Mutating a minibinder against a helix-turn-helix protein

The target is a DNA binding HTH domain-containing protein from Sphingomonadaceae.

Target sequence: MAQGAAISVEDLAFATGETAPITLPPANTTLEEEVTALERRRILEALERNGHNHTHTARDLGLSRVGLLKKVDRMGLR

Starting binder sequence: SMIERNVDRVIRELRREGVISSYSPEETKELRALVAYVIEQMVEKRGISPERAGRMVLSLVVSHAREHGTGFERIMNFLEEVLAAVQ

This is the structural model for those sequences.
């Protein structure tokens, strides 16, 4: 028996046209671009969640403190 | 490497000065990593030799510890401030 994909709330919101924008990456973005975007988003969310405490943010993301700092610096987030 | 030798020197001297005598092995490992990053940035961003960068970091940390205490988070936060100033 084949399992069909369930319709998500996002699918319904998209179909009705009453949505907060759901931004999907363009179909031809590179893997590198997608990974970078994910990484940036996860770091920004964790920083906000942790009040920009680098020790707590690093722990939350499973990174060393210096690992976090290097990513933040590389991405221009400081 | 030149940077690693200078980082090792900084850590050895901080221990000799009593700044990190109470630090756990994990805290010392974290400190070493941040000292290395600061020295790397001094070399890359400011053209400071690894040897001079090591001496500057050592002097700054010892001075800060004497004035404000040796607490691990205090020293790490201070080194982040130094890092930001270098960048």
């Amino acid at each position: 028996m084949a399992q069909g994909a369930a319709i998500s709330v996002e699918d319904l919101a998209f179909a009705t046209g009453e949505t907060a924008p759901i931004t999907l990456p363009p179909a031809n973005t590179t893997l590198e671009e997608e990974v970078t975007a994910l990484e940036r988003r996860r770091i920004l969310e964790a920083l906000e969640r942790n009040g920009h405490n680098h020790t707590h943010t690093a722990r939350d993301l499973g990174l060393s403190r210096v690992g976090l700092l290097k990513k933040v610096d590389r991405m221009g987030l400081r | 490497s030149m940077i690693e030798r200078n980082v090792d020197r900084v850590i050895r001297e901080l221990r000799r000065e009593g700044v990190i005598s109470s630090y756990s092995p994990e805290e010392t490992k974290e400190l070493r990593a941040l000292v290395a990053y600061v020295i790397e940035q001094m070399v890359e961003k400011r053209g400071i030799s690894p040897e001079r960068a090591g001496r500057m970091v050592l002097s700054l940390v010892v001075s800060h510890a004497r004035e404000h205490g040796t607490g691990f988070e205090r020293i790490m936060n201070f080194l982040e401030e130094v890092l930001a100033a270098v960048q």

Every structure and binding outcome described here comes from computation, and none from experiment.

If the binder takes on Q87W, its engagement with the target is predicted to be enhanced. Gln87, in the binder's terminal loop, hydrogen bonds to target Asp73 and Arg78. The much larger tryptophan rests against both and also reaches target Leu69 and Val72, so the gain probably comes from covering more nonpolar surface. Elsewhere, binder Lys45 gains a salt bridge to target Asp73, and binder Leu83 meets target Leu69. Binder Ala33 loses its packing on target Val66, and binder Tyr37 its hydrogen bond to target Asp73. This candidate becomes the baseline, the design on which further mutations are made.

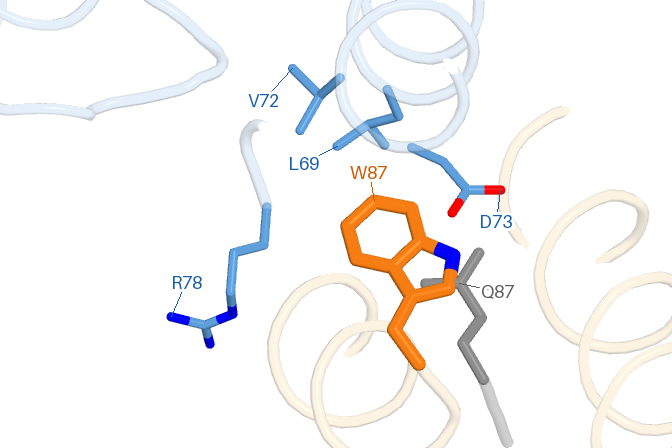
Q87W, with the old side chain in gray, the new one in orange, and target Leu69, Val72, Asp73 and Arg78 in blue. Throughout, dashed lines are the polar contacts of just the one model drawn; a bond that most other predictions lack is treated as absent in the text.

M76Y with E80D likely makes a far poorer binder than the baseline. Both sit in binder helix 4. Tyr76 lies against target Arg65, as the methionine does. Glu80 touches target His54 and Leu69 and forms a salt bridge with Arg65, whereas aspartate, one carbon shorter, keeps only the His54 contacts. Lost reach is a plausible cause, although the tyrosine may contribute.

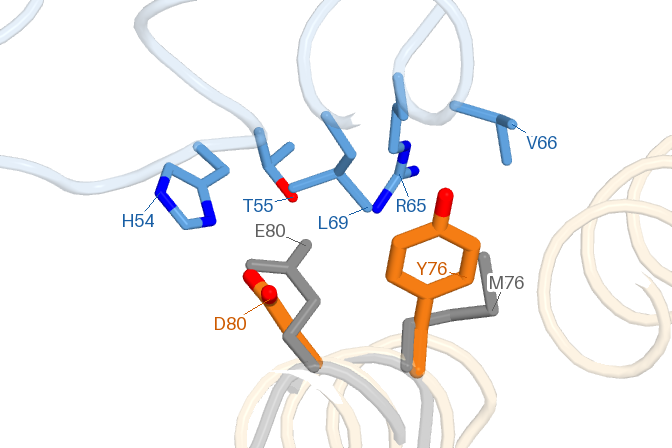
E80D and M76Y beside target His54, Arg65, Val66 and Leu69.

The combination of L34F, M76L and E80D is worth a look, because it is predicted to impair binding. In binder helix 2, Phe34 extends the leucine's contact with target Val66 to Arg65 and Leu69. Binder Leu76 stays against target Arg65, and this time Asp80 pairs with that arginine too. However, position 80 again loses target Leu69, and binder Glu73 loses its own salt bridge to the arginine. The added contacts apparently fail to repay these losses.

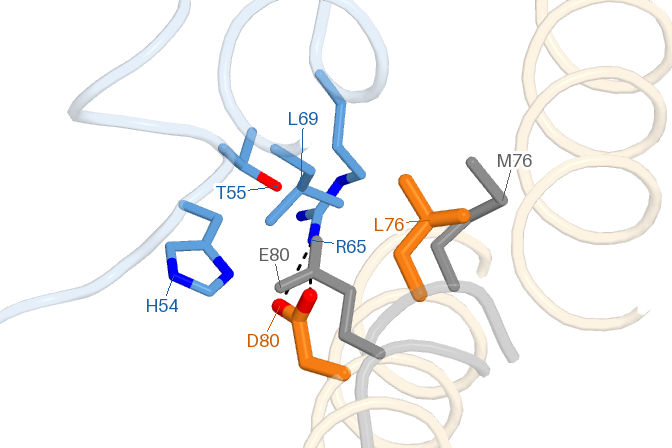
E80D and M76L beside target His54, Thr55, Arg65 and Leu69.

Relative to the baseline, Q41N, K45L and E80F together sharply lower predicted affinity. The candidate has no reliable placement on the target, so only the old contacts can guide an explanation. Binder Gln41 merely grazes target Asp73, but Lys45 and Glu80 form salt bridges with target Asp73 and Arg65, respectively. Removing both charges at once may cost too much.

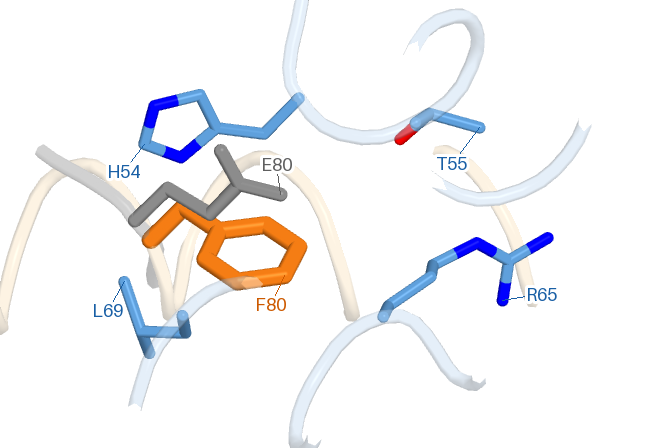
E80F with target His54, Thr55, Arg65 and Leu69.

E30D and E80K in the binder are expected to lower affinity greatly. Glu30, in helix 2, only brushes target Arg65 in this baseline, while Glu80 pairs with it. No dependable complex emerges. A lysine facing the positive arginine suggests repulsion, though the two mutations are not tested apart.

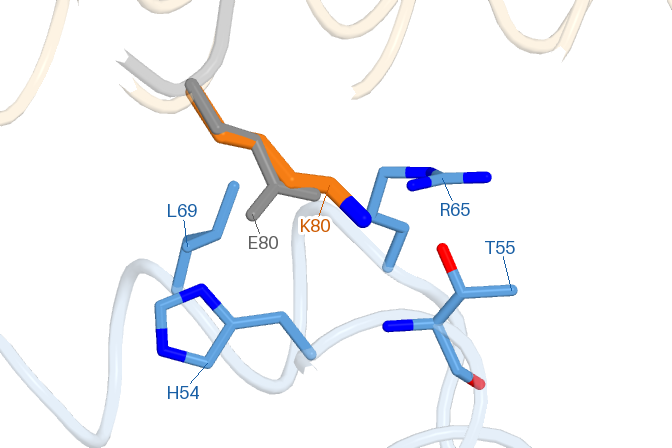
E80K overlaid on the baseline pose, near target His54, Arg65 and Leu69.

If the binder takes on K45N, N77W and E80N, its engagement will likely be severely impaired. The neutral asparagines cannot replace the salt bridges to target Asp73 and Arg65, and a bulky tryptophan enters helix 4 where Asn77 only skims the arginine. The binding arrangement is too uncertain to show which change matters most.

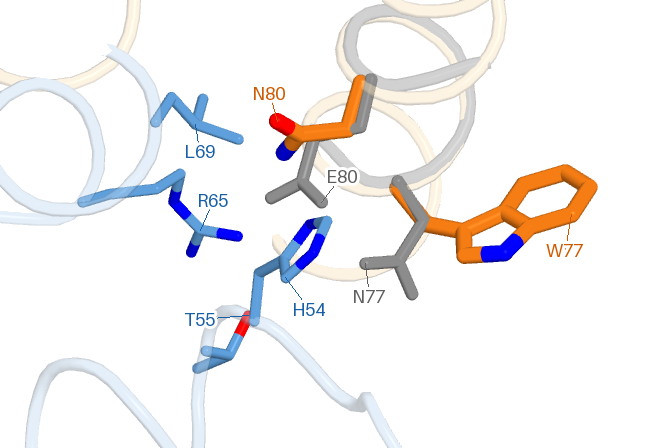
E80N and N77W overlaid on the baseline pose, near target His54, Thr55, Arg65 and Leu69.

A33F likely gives a poorer binder than the baseline. Ala33, in binder helix 2, makes only glancing contact with target Val66, and phenylalanine does no more despite its size. The ring buys no extra packing, but the contacts do not explain why it does harm.

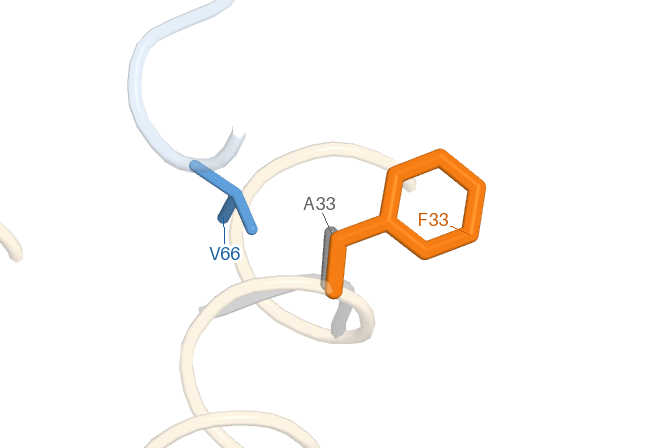
A33F next to target Val66.

The pair S63G and E80L deserves a look, because it is predicted to improve binding. Position 63, in binder helix 3, has no lasting target contact before or after. Leu80 gives up the glutamate's contacts with target His54 and Arg65 and keeps the packing on Leu69, while binder Asn77 gains a hydrogen bond to target Thr55. Leucine against leucine is a good nonpolar match and may explain the gain, though the glycine's share is unknown. A charge at position 80 is evidently dispensable here, so the earlier losses may owe more to side-chain fit or to the accompanying mutations. Both changes join Q87W in the baseline.

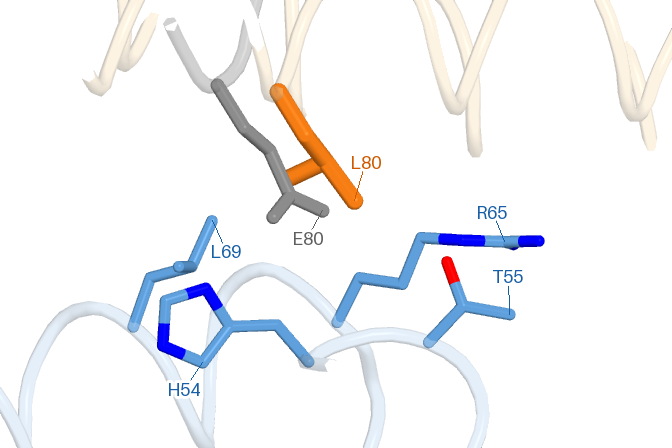
E80L with target His54, Thr55, Arg65 and Leu69.

Against this baseline, E30D, F72L and E73Y lower predicted affinity by a wide margin. Binder Glu30 and Glu73 now both form salt bridges with target Arg65, from helices 2 and 4, while binder Phe72 hardly reaches it. The candidate shortens one acid and removes the other, and it cannot be placed with confidence. A weakened hold on the arginine is a reasonable inference.

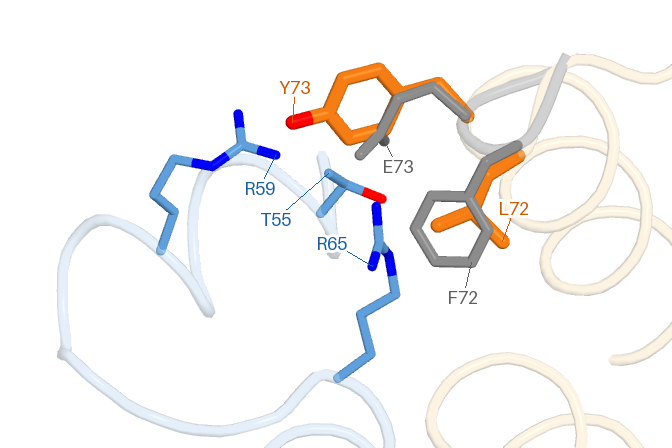
E73Y and F72L overlaid on the baseline pose, near target Thr55, Arg59 and Arg65.

Q41I, K45R and G71E in the binder are expected to raise affinity. In helix 2, Ile41 grazes target Asp73 just as the glutamine does. Arg45 keeps the lysine's salt bridge to that aspartate, along with its closeness to the like charge of target Arg78. Binder loop position 71 makes no steady contact in either form. The gains appear elsewhere: binder Tyr37 recovers its hydrogen bond to target Asp73, and binder Trp87 now also meets target His54. The binder may be seated a little differently, but no single mutation can take the credit. All three enter the baseline.

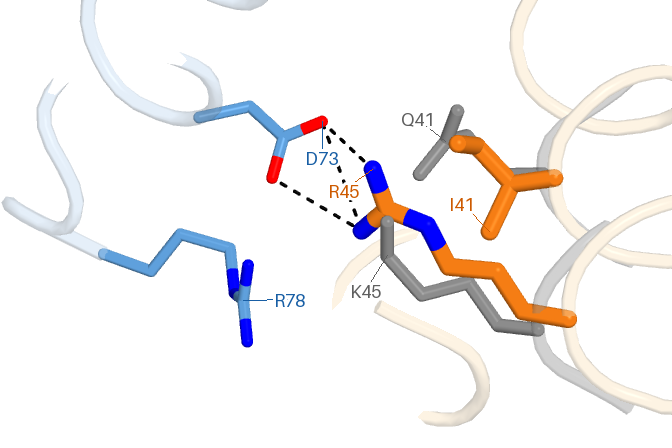
K45R and Q41I beside target Asp73 and Arg78.

If the binder takes on M76Q, its engagement will likely be much impaired. Met76 lies against target Arg65, and with glutamine there no trustworthy complex is found. The two side chains are similar in size, so this lone mutation suggests that the site needs methionine's flexible, nonpolar surface. An arginine offers a hydrocarbon stem for packing as well as a charge.

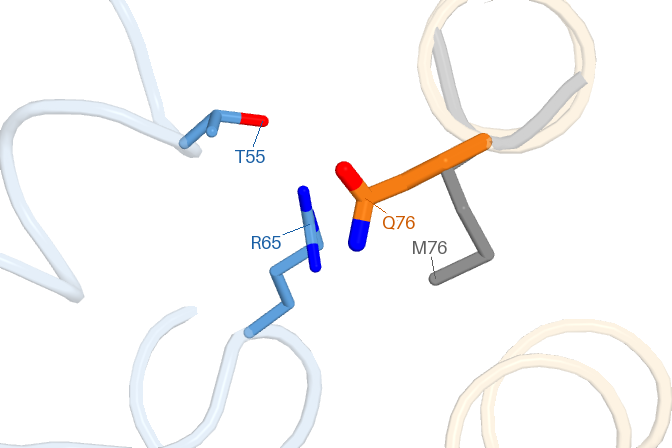
M76Q overlaid on the baseline pose, near target Thr55 and Arg65.

E30R likely makes a far poorer binder than the baseline. It replaces an acid paired with target Arg65 by a positive side chain, and the binder's position becomes uncertain. Attraction has probably turned into repulsion. Both candidates with the shorter Asp30 also fare badly, so length may matter too, although each carries other mutations.

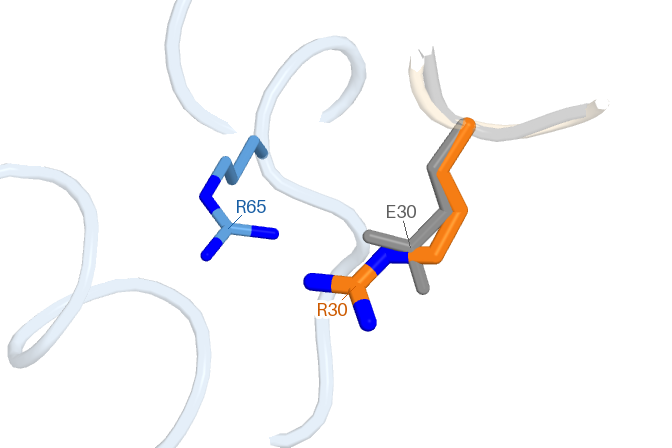
E30R overlaid on the baseline pose, near target Arg65.

R45L with E73Q is worth examining, because it is predicted to impair binding severely. Binder Arg45 pairs with target Asp73, and binder Glu73 with target Arg65. Neither replacement is charged, and no convincing arrangement remains. Losing the two salt bridges is the likely cause, but their separate worth is unresolved.

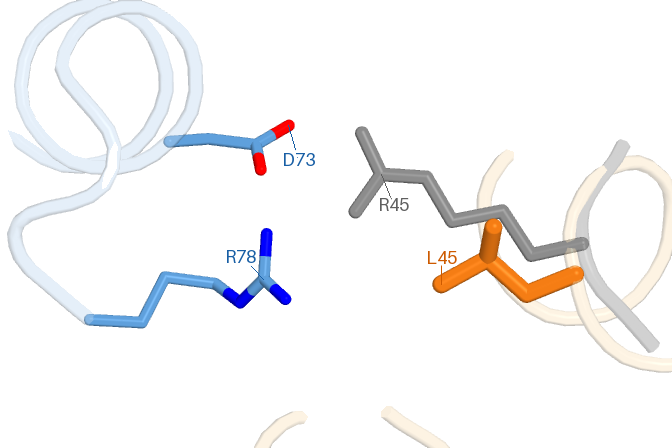
R45L overlaid on the baseline pose, near target Asp73 and Arg78.

Compared with the baseline, L80P greatly lowers computed affinity. Binder Leu80 sits against target Leu69, which proline scarcely reaches. Proline also lacks the backbone amide hydrogen that a helix uses for its internal hydrogen bonds, so it may distort binder helix 4 as well as giving up the packing.

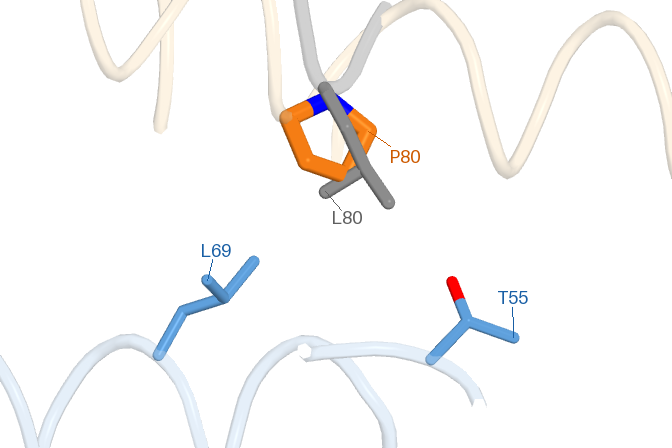
L80P beside target Thr55 and Leu69.

Y37L, E73K and L80I in the binder are expected to lower affinity steeply. Binder Tyr37 spreads from helix 2 across target Val66, Leu69 and Lys70 and hydrogen bonds to Asp73, a double role that leucine cannot fill. Binder Lys73 reverses a charge facing target Arg65, and Ile80 changes the shape presented to target Leu69. With no reliable model of the complex, any of these could contribute.

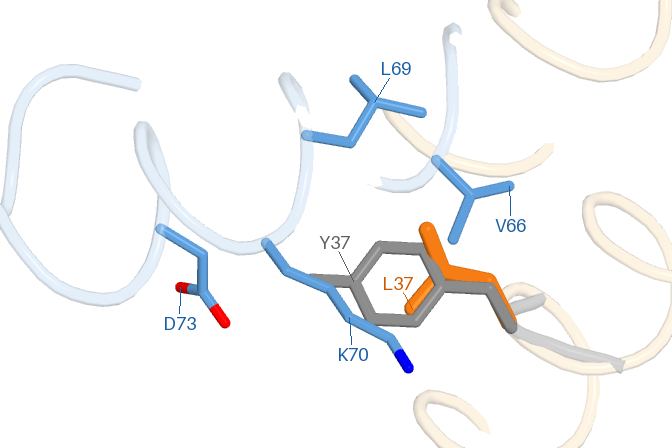
Y37L overlaid on the baseline pose, near target Val66, Leu69, Lys70 and Asp73.

If the binder takes on T28V, I41E and W87Q, its engagement is predicted to be greatly impaired. Binder Trp87 covers target His54, Leu69, Val72, Asp73 and Arg78, with a backbone hydrogen bond to the last, whereas Gln87 only rests against Arg78. In binder helix 2, position 28 has no lasting contact in either form, Glu41 loses the isoleucine's light touch on target Asp73, and Tyr37 loses its hydrogen bond to that aspartate. Given the gain from Q87W alone, removing the tryptophan probably explains part of the drop. An acid introduced near the target's aspartate may add to it.

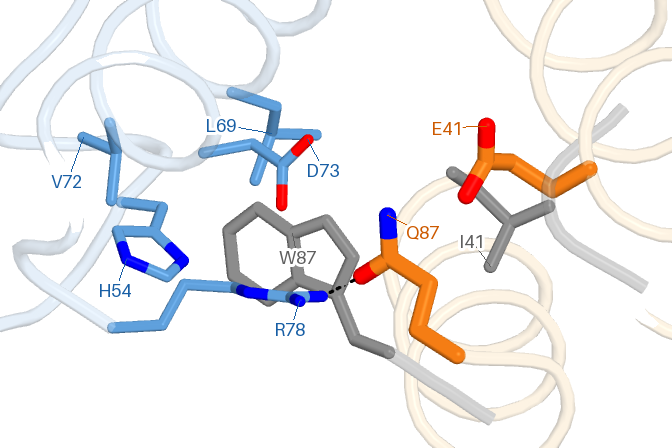
W87Q and I41E with target His54, Leu69, Val72, Asp73 and Arg78.

A33I with M76V likely yields a much poorer binder than the baseline, in which binder Ala33 nestles against target Val66 and binder Met76 against target Arg65. The candidate finds no dependable seat. Isoleucine may crowd a spot that suits alanine, and valine may be too short to stand in for methionine. Both also branch close to the backbone, which tends to suit a helix less well.

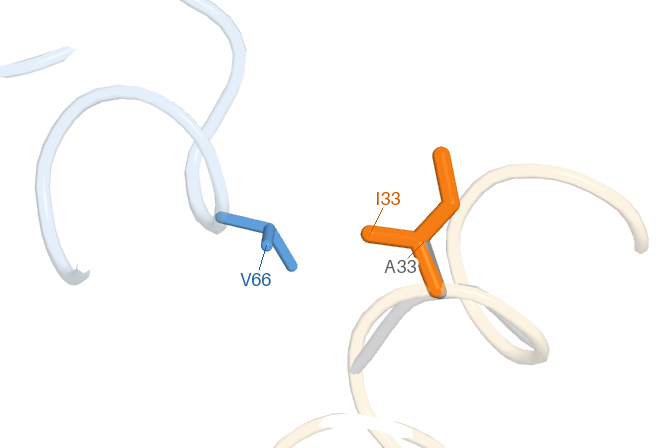
A33I overlaid on the baseline pose, near target Val66.

A33I with R45K merits a look, because it is predicted to impair binding heavily. Again the complex cannot be modelled with confidence. Lysine keeps the positive charge at binder position 45 and pairs with target Asp73 in earlier baselines, so suspicion falls more on the isoleucine facing target Val66. Every candidate that enlarges binder Ala33 fares poorly, although a preference for arginine at position 45 cannot be excluded.

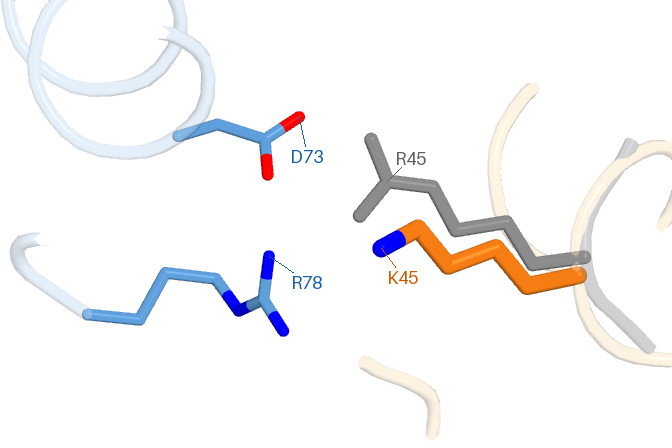
R45K overlaid on the baseline pose, near target Asp73 and Arg78.

Relative to the baseline, F72I and L83T sharply lower predicted affinity. Both lie in binder helix 4. Ile72 loses the phenylalanine's faint contact with target Arg65, while Thr83 still meets target Leu69. Such small contact changes do not account for so large a loss. The smaller, polar threonine may be a poor partner for the leucine, or the pair may disturb the binder's own packing.

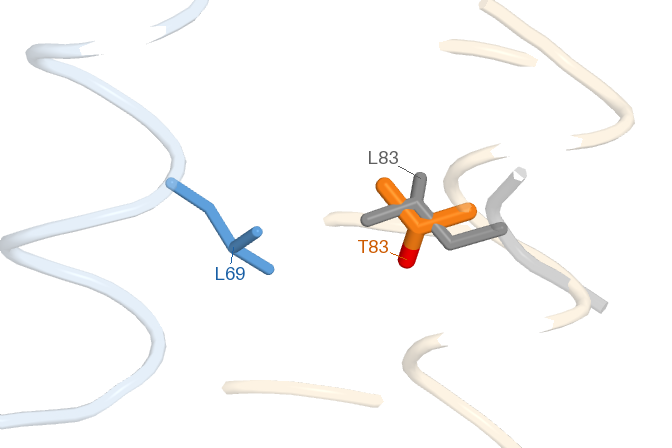
L83T next to target Leu69.

The best design overall carries Q41I, K45R, S63G, G71E, E80L and Q87W. It is predicted to bind far better than the starting design, and its interface is modelled with confidence.

Final binder sequence: SMIERNVDRVIRELRREGVISSYSPEETKELRALVAYVIEIMVERRGISPERAGRMVLSLVVGHAREHGTEFERIMNFLLEVLAAVW

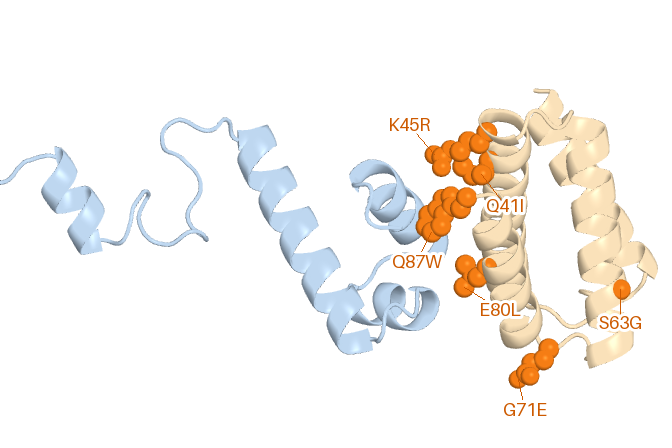
The whole final complex, with the target in pale blue, the binder in pale orange, and side chains that differ from the start as orange spheres.

The predictions favor a binder whose helices 2 and 4 and terminal loop cover the nonpolar patch around target Val66 and Leu69. That means leucines at binder positions 80 and 83, a broad tryptophan at 87, and a small alanine at 33 beside Leu34. A tyrosine at binder position 37 both spans the patch and hydrogen bonds to target Asp73. Around the patch, the predictions favor complementary charges: glutamates at binder positions 30 and 73 for target Arg65, with a methionine at 76 lying against it, and a positive side chain at 45, here arginine, for target Asp73.

They disfavor positive charges facing target Arg65, removal of the salt bridges from binder positions 45 and 73, extra bulk at 33, a polar side chain at 76 and proline at 80. The evidence is most direct at positions 30, 33, 76, 80 and 87, where single mutations are tested, while the other preferences are inferred from contacts and combined changes.